# A nanobody against a Mycobacteroides NUDIX hydrolase

The target, a NUDIX hydrolase from Mycobacteroides: MSFSVGVAGIVINETDVLIIQRADSGTWESSGGVLEHGETFVEGVRREVLEETGVIVDVHELAVCYLNTSKHVVALAFRCTPQSGTPRPGAESLAVQWVPVAEAVARLNPVFAIRVSDALRPSGQPAVCHHDGVTLIDCRPQGR

The starting nanobody, numbered sequentially along its chain: EVQLVESGGGLVQAGGSLRLSCVASGIISNLELAAWYRQPPGNERDWVATIYRTEIAYADSVKGRFTVSRDNAKNTLYLQMNSLEPEDTATYYCWDVNRNIWGQGTLVTVSS

Folding the sequences together gives this model.
């Protein structure tokens, strides 16, 4: 049994965040996908965001690390800012939108809304969180 | 341990007003990214409003009637509810999104 590594880009422009509607589930999430062999994390995040949204990003610090204990996935979410490109859906996304952070909280389920919150924090310790695919088990640091 | 406590709920006639408070205990010095949700009887929890710094977003059903404000010195989030309707009857919860902490809720009942 092996773990897969996913990467995600939380793309923030001032108080707006870039979200995608997934083609396979119809749910709204941040951009991300499976890290390919031979890529650094930065390369994977830039590629996934570009493929799914058409936006080229600058990749900054790690905001949060998630372990999905049921699917054996380690997901790394990075704070990003837009560099260039016009948002458009890719092959795996139905829609791509800039939305205000306050509105994004409403569209994303609580597990994913926390990823946006972590990416918005000033510099500090990245969060480490565990979930089973359905329920958030815990996050550290607690009360951050 | 950090906790959120909502208060201010009660029975009010349609057209009336209530002001809810959410007080954070512990070391919380601000509620930078926080939200109000509500759960009508027998239904799922619905989003009401979110505040991030000075940015506020509202659900369409409450726009123009509800106002969110924050007092960082008191670690308190407020929800001013005006022109209340029976459909606003619900248990209201506040959520500290950064810490993923929910309050226990305060009941608002709007009679016709």
């Amino acid at each position: 049994m092996s773990f897969s590594v996913g990467v995600a880009g939380i793309v923030i422009n001032e108080t707006d965040v870039l979200i995608i509607q997934r083609a396979d589930s119809g749910t709204w999430e941040s951009s991300g996908g499976v890290l390919e062999h031979g890529e650094t994390f930065v390369e994977g995040v830039r590629r996934e965001v570009l493929e799914e949204t058409g936006v080229i990003v600058d990749v900054h610090e790690l905001a949060v690390c998630y372990l999905n204990t049921s699917k054996h996935v380690v997901a790394l979410a990075f704070r990003c800012t837009p560099q260039s490109g016009t948002p458009r859906p890719g092959a795996e996304s139905l829609a791509v939108q800039w939305v205000p952070v306050a509105e994004a909280v409403a569209r994303l389920n609580p597990v994913f809304a926390i990823r946006v919150s972590d990416a918005l924090r000033p510099s500090g310790q990245p969060a480490v969180c565990h979930h089973d695919g359905v329920t958030l088990i815990d996050c550290r640091p607690q009360g951050r | 341990e950090v906790q959120l406590v909502e208060s201010g709920g009660g029975l009010v006639q349609a057209g009336g007003s209530l002001r809810l408070s959410c007080v954070a205990s512990g070391i919380i010095s601000n509620l930078e990214l926080a939200a109000w949700y509500r759960q009508p009887p027998g239904n799922e929890r619905d989003w009401v409003a979110t505040i991030y710094r000075t940015e506020i977003a509202y659900a369409d059903s409450v726009k123009g009637r509800f106002t969110v404000s924050r007092d960082n010195a008191k670690n308190t989030l407020y929800l001013q509810m005006n022109s209340l309707e029976p459909e606003d009857t619900a248990t209201y919860y506040c959520w500290d999104v950064n810490r993923n902490i929910w309050g226990q809720g305060t009941l608002v009942t709007v009679s016709s």

All structures and binding effects here are computed rather than measured, and they may be mistaken.

## CDR1 and CDR2 against the target helices

The first step makes the CDR2 replacements Tyr52→Ile and Ala57→Phe, and predicted affinity decreases. In the template, meaning the best design so far, Tyr52 lies against target Thr15, Val101 and Leu120, while Ala57 meets target Ala102. The variant has no reliable binding pose. Losing the broad ring or crowding the alanine's place could each be responsible.

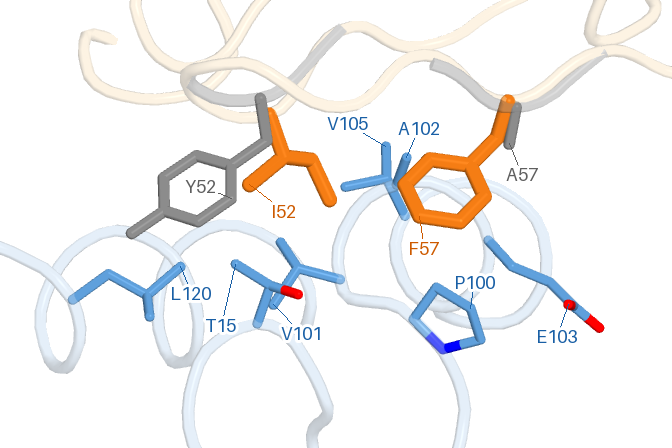
Tyr52→Ile and Ala57→Phe, overlaid on the template's pose near target Thr15, Val101, Ala102 and Leu120, with old side chains gray, new ones orange and target residues blue. Here and below, any dashes link polar atoms that lie close in one sampled model; the text follows the consensus of the predictions, so the two can differ.

With Leu33→Lys in CDR1, the predicted effect is negative. Leu33 rests on target Val101, Val105 and Ser117, a largely nonpolar helical surface. No dependable pose emerges with lysine, probably because its charge would lose water there without gaining a partner.

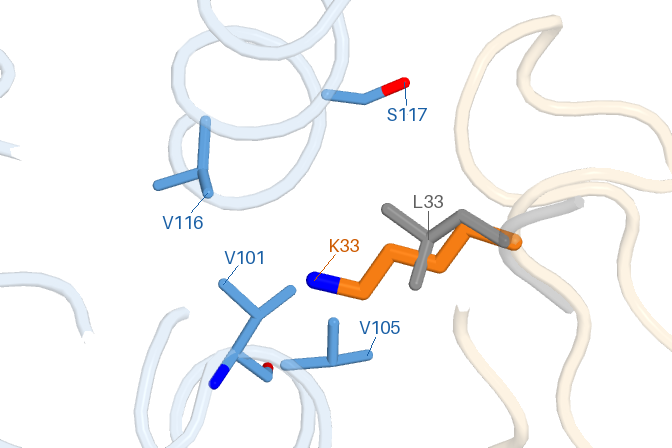
Leu33→Lys, overlaid on the template's pose beside target Val101, Val105 and Ser117.

The next step combines Leu33→Ile with Tyr52→Asn, Arg53→Glu and Ile56→Thr in CDR2, and comes out behind in the prediction. Its placement on the target is uncertain. Binder Arg53 has no steady contact to lose and Ile56 only grazes target Ala102, so suspicion falls on positions 33 and 52, where small, polar asparagine seems a poor substitute for the ring.

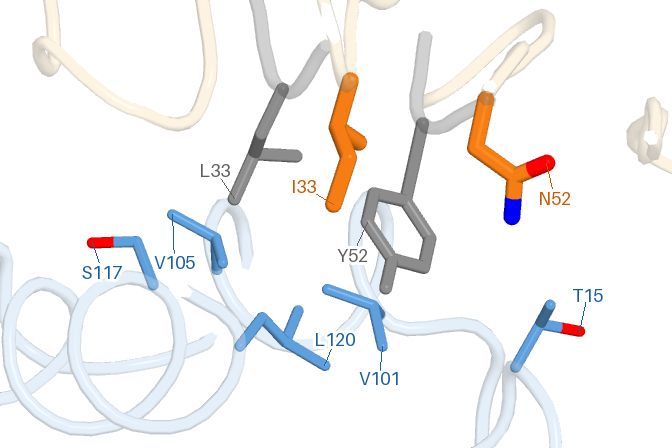
Leu33→Ile and Tyr52→Asn near target Thr15, Val101, Val105 and Leu120.

Pairing Thr50→Arg with Glu55→Gln, both in CDR2, decreases predicted affinity. In the template, Thr50 sits against target Ala102 and Val105, and Glu55 hydrogen-bonds to the backbone of Ala102. The variant cannot be placed with confidence. Arginine may be too long and polar for threonine's site, but this step cannot separate the replacements.

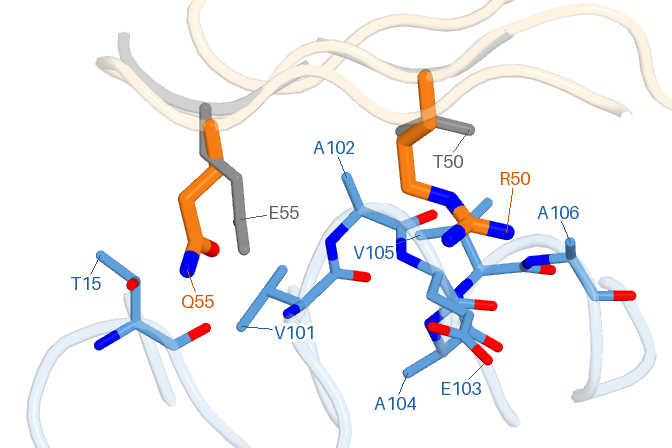
Thr50→Arg and Glu55→Gln, overlaid on the template's pose near target Thr15, Ala102 and Val105.

For Tyr52→Arg, Glu55→Asp and Ala57→Leu, together with Asn100→Ser in CDR3, the predicted effect is negative. The template's contacts at these sites, including that of Asn100 with target Ile114, give way to an unresolved pose. Arginine brings charge to a mostly nonpolar patch, and aspartate shortens position 55 while staying acidic near target Asp16. Either might contribute.

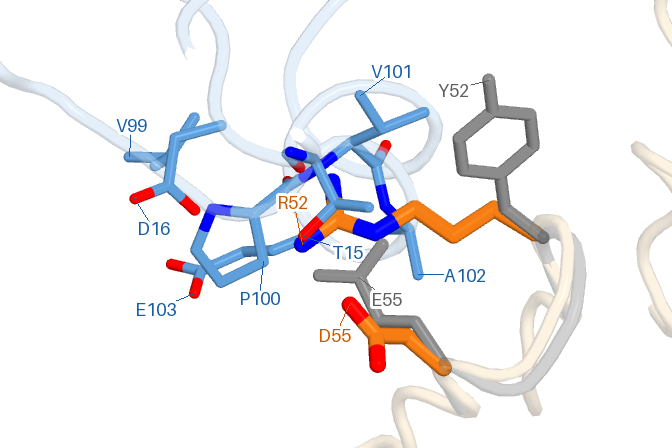
Tyr52→Arg and Glu55→Asp, overlaid on the template's pose near target Thr15, Asp16, Val101 and Ala102.

## The target's tail and the CDR2 contacts

Arg53→His in CDR2 and Arg99→Ile in CDR3 leave predicted affinity about the same. Neither side chain at binder position 53 holds a steady contact. Arg99 lies along Gly143 and Arg144 in the target's tail, whereas isoleucine touches only Gly143, suggesting that the Arg144 contact is worth little. The starting design remains the template.

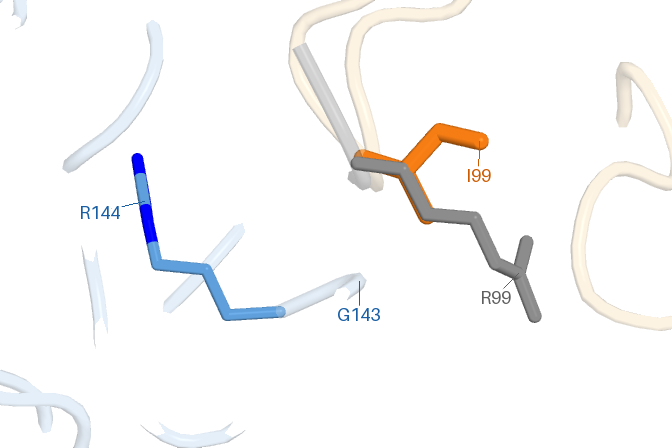
Arg99→Ile beside target Gly143 and Arg144.

Thr50→Ile, made alone, comes out behind in the prediction. Isoleucine might seem a natural partner for target Ala102 and Val105, yet it yields no trustworthy pose. Arginine and isoleucine are both larger than threonine and both lack its hydroxyl, so limited room or a need for that group could explain the result.

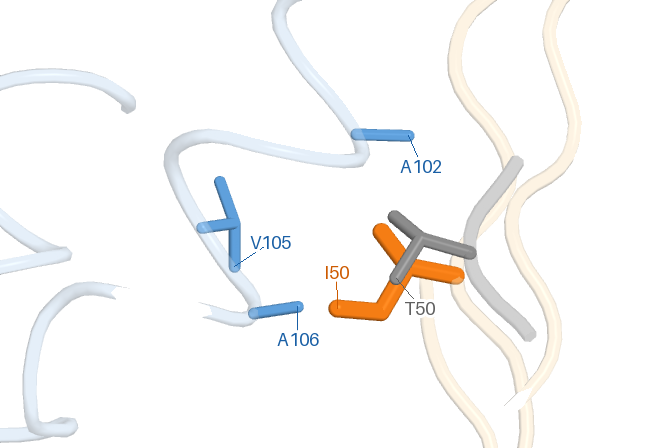
Thr50→Ile beside target Ala102, Val105 and Ala106.

With Glu55→Gln alone, predicted affinity increases greatly. Glutamate holds its negative charge close to target Asp16 and hydrogen-bonds to the backbone of Ala102. Glutamine keeps that bond and the contact with target Pro100, and adds hydrogen bonds to the backbones of target Thr15 and Val101 and to the Thr15 side chain.

The likely reason is that an amide of the same length removes the repulsion and can donate hydrogen bonds as well as accept them. This also points to Thr50→Arg as the liability in the earlier pair. The Gln55 design becomes the template.

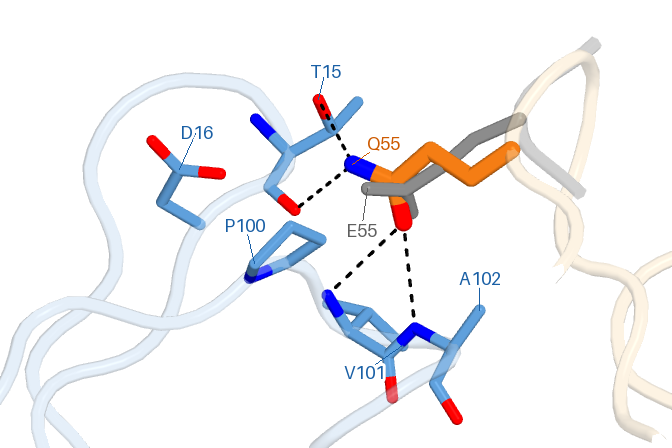
Glu55→Gln among target Thr15, Asp16, Pro100, Val101 and Ala102.

A step joining Glu32→Asp and Leu33→Phe in CDR1 with Gln55→Asn and Ile56→Ala falls far behind in the prediction. No convincing pose remains. Binder Glu32 and Ile56 have little contact to lose, but asparagine is a methylene shorter than glutamine and may not reach the target backbone. The effect of phenylalanine cannot be read separately.

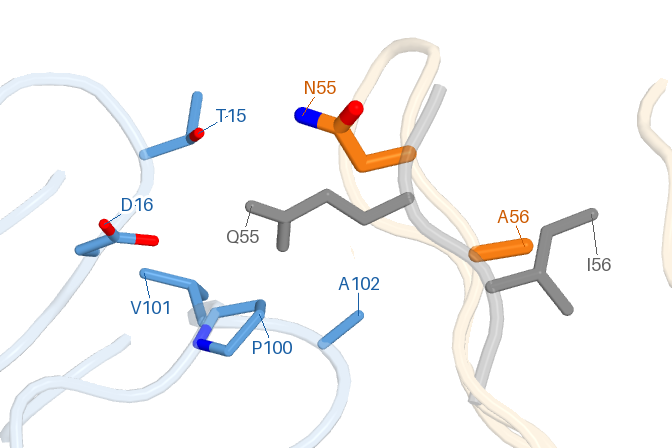
Gln55→Asn and Ile56→Ala near target Thr15, Pro100, Val101 and Ala102.

## CDR3 and the Val101–Leu120 surface

The predicted effect of Leu33→Ile, Tyr52→Trp, Arg99→Gln and Asn100→Glu is strongly negative. Ile33 gives up target Val101 and gains Leu120, and binder Trp95, though unchanged, loses target Pro110. Trp52 and Gln99 keep their predecessors' partners. So does Glu100, which now sets a charge against nonpolar target Ile114 and Leu136. That mismatch or the shifted packing may be costly, but the contacts do not fully explain so large a drop.

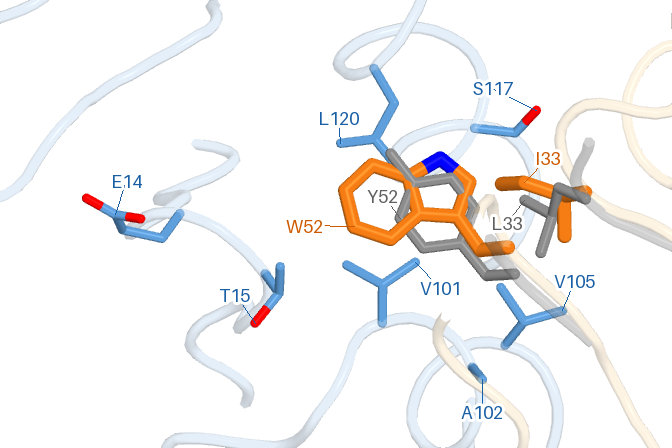
Tyr52→Trp and Leu33→Ile near target Thr15, Val101, Val105 and Leu120.

Leu33→Tyr and Tyr52→Arg, combined with Val97→Gln and Asn100→Gln in CDR3, sharply decrease predicted affinity. The model finds no secure pose. In the template, Leu33 and Tyr52 share target Val101, Val97 brushes target Ala113, Ile114 and Ser117, and Asn100 meets target Ile114 and Leu136. Added polarity across this mostly nonpolar face is a plausible cause.

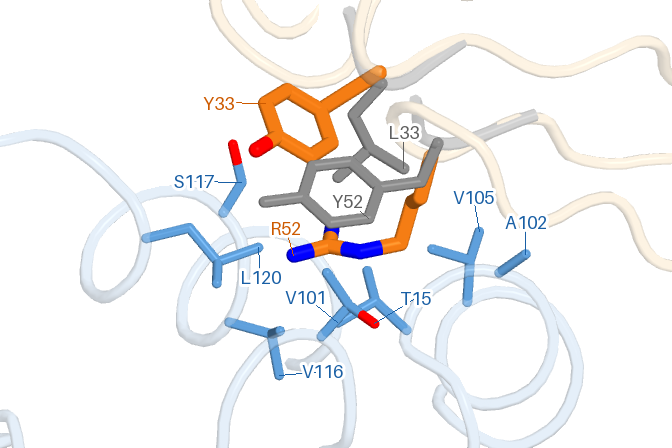
Tyr52→Arg and Leu33→Tyr, overlaid on the template's pose near target Val101, Val105 and Leu120.

Ile56→Leu with Arg99→Thr comes out ahead in the prediction. Leu56 only skims target Ala102, as isoleucine does, and Thr99 takes over arginine's contact with target Gly143. These unchanged contacts do not explain the gain. Both replacements enter the template.

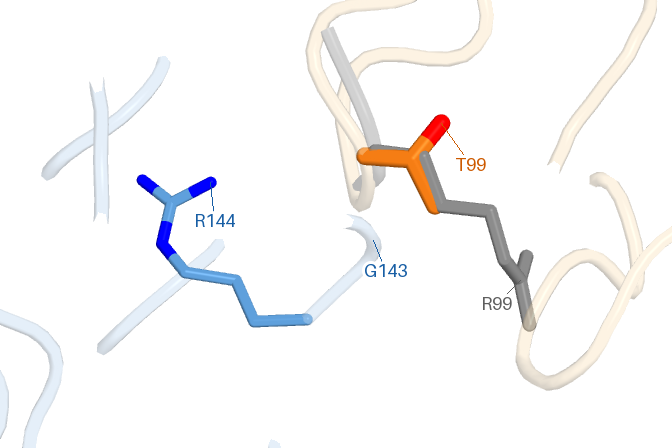
Arg99→Thr beside target Gly143 and Arg144.

Predicted affinity increases with Leu33→Phe, Thr54→Glu in CDR2, and Val97→Ile and Asn98→Gly in CDR3. Phe33 retains target Val101, Val105 and Ser117 and extends to Leu120. Binder position 97 moves from target Ile114 to Val105, while position 54 remains without a steady partner. Gly98 gives up asparagine's hydrogen bonds to target Ser117.

Fuller nonpolar coverage may outweigh those lost bonds, although no replacement is isolated. Phenylalanine's presence here suggests that the earlier setback involving it came from its companions. All of these replacements are carried forward.

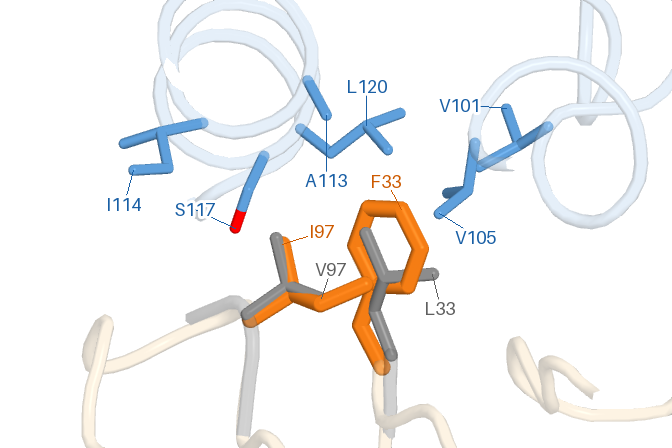
Leu33→Phe and Val97→Ile near target Val101, Val105, Ile114, Ser117 and Leu120.

For Ile28→Val in CDR1 with Phe33→Lys, Gly98→Met and Asn100→Leu, the predicted effect is large and negative. The pose becomes uncertain, including at position 28, where the template's isoleucine touches target Gly143. Lys33 is the leading suspect, since it again puts charge on the target's valines and was unfavorable by itself. Methionine may also crowd a site where glycine scarcely meets the target.

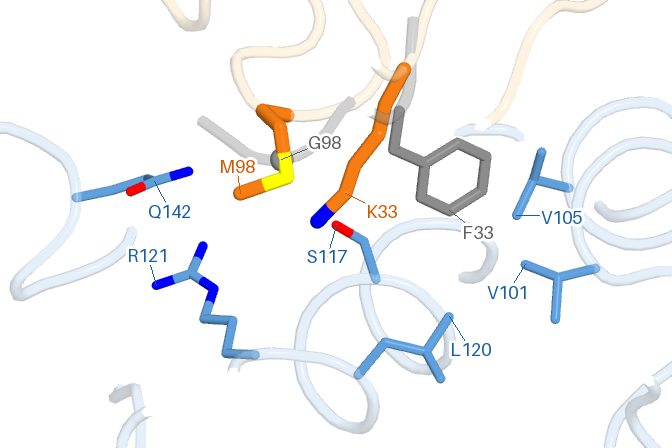
Phe33→Lys and Gly98→Met near target Val101, Val105, Ser117, Leu120 and Arg121.

Ile28→Asn, Phe33→Leu, Gly98→Asp and Thr99→Arg together come out far behind in the prediction. Asp98 hydrogen-bonds to target Ser117 and makes a backbone hydrogen bond with target Arg121, while Arg99 pairs backbone to backbone with target Arg144. However, Asn28 loses target Gly143, and Leu33 lacks the ring's contacts with target Val105 and Leu120. The new polar bonds apparently do not repay the lost packing.

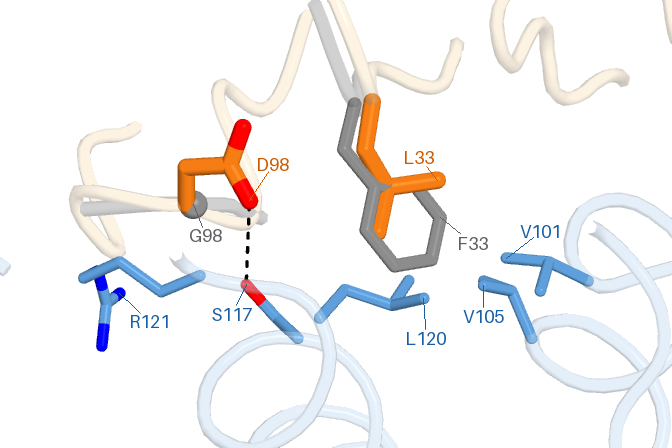
Phe33→Leu and Gly98→Asp near target Val105, Ser117, Leu120 and Arg121.

## The interface as a whole

The best design carries Leu33→Phe, Thr54→Glu, Glu55→Gln, Ile56→Leu, Val97→Ile, Asn98→Gly and Arg99→Thr. It has a confidently modelled interface and comes out far ahead of the starting nanobody in the prediction.

Its sequence: EVQLVESGGGLVQAGGSLRLSCVASGIISNLEFAAWYRQPPGNERDWVATIYREQLAYADSVKGRFTVSRDNAKNTLYLQMNSLEPEDTATYYCWDIGTNIWGQGTLVTVSS

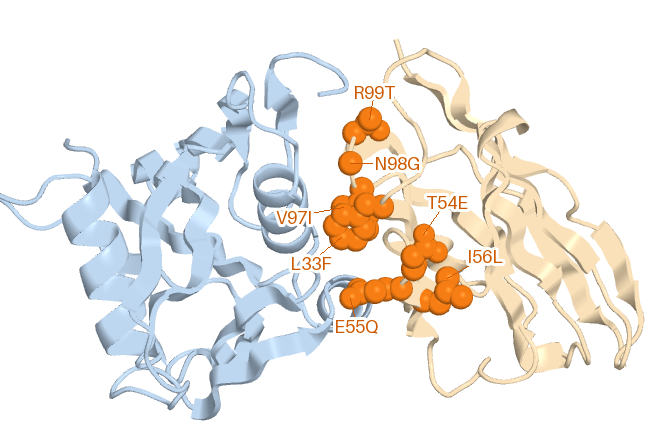
The whole final complex, with the target pale blue, the binder pale orange and side chains that differ from the start as orange spheres.

The predictions favor nonpolar coverage of target Val101, Val105 and Leu120, supplied by binder Phe33, Tyr52 and Ile97. At position 55 they favor glutamine, neutral beside target Asp16 and long enough to hydrogen-bond to the backbone at Thr15, Val101 and Ala102. This is the only gain traced to a single replacement.

Small side chains, binder Thr50 and Ala57, appear to suit target Ala102. Binder Trp47 on target Ala106, Trp95 on Pro110 and Ile114, and Asn100 on Ile114 and Leu136 complete the main interface. Binder Ile28 and Thr99 touch the target's tail, where position 99 seems comparatively tolerant.

The predictions argue against lysine at binder position 33, a larger side chain at 50 and an acid at 55. Less certainly, because the evidence comes from combined replacements, they discourage shortening Gln55, replacing Tyr52 or Ala57, and trading nonpolar packing for hydrogen bonds around target Ser117 and the tail.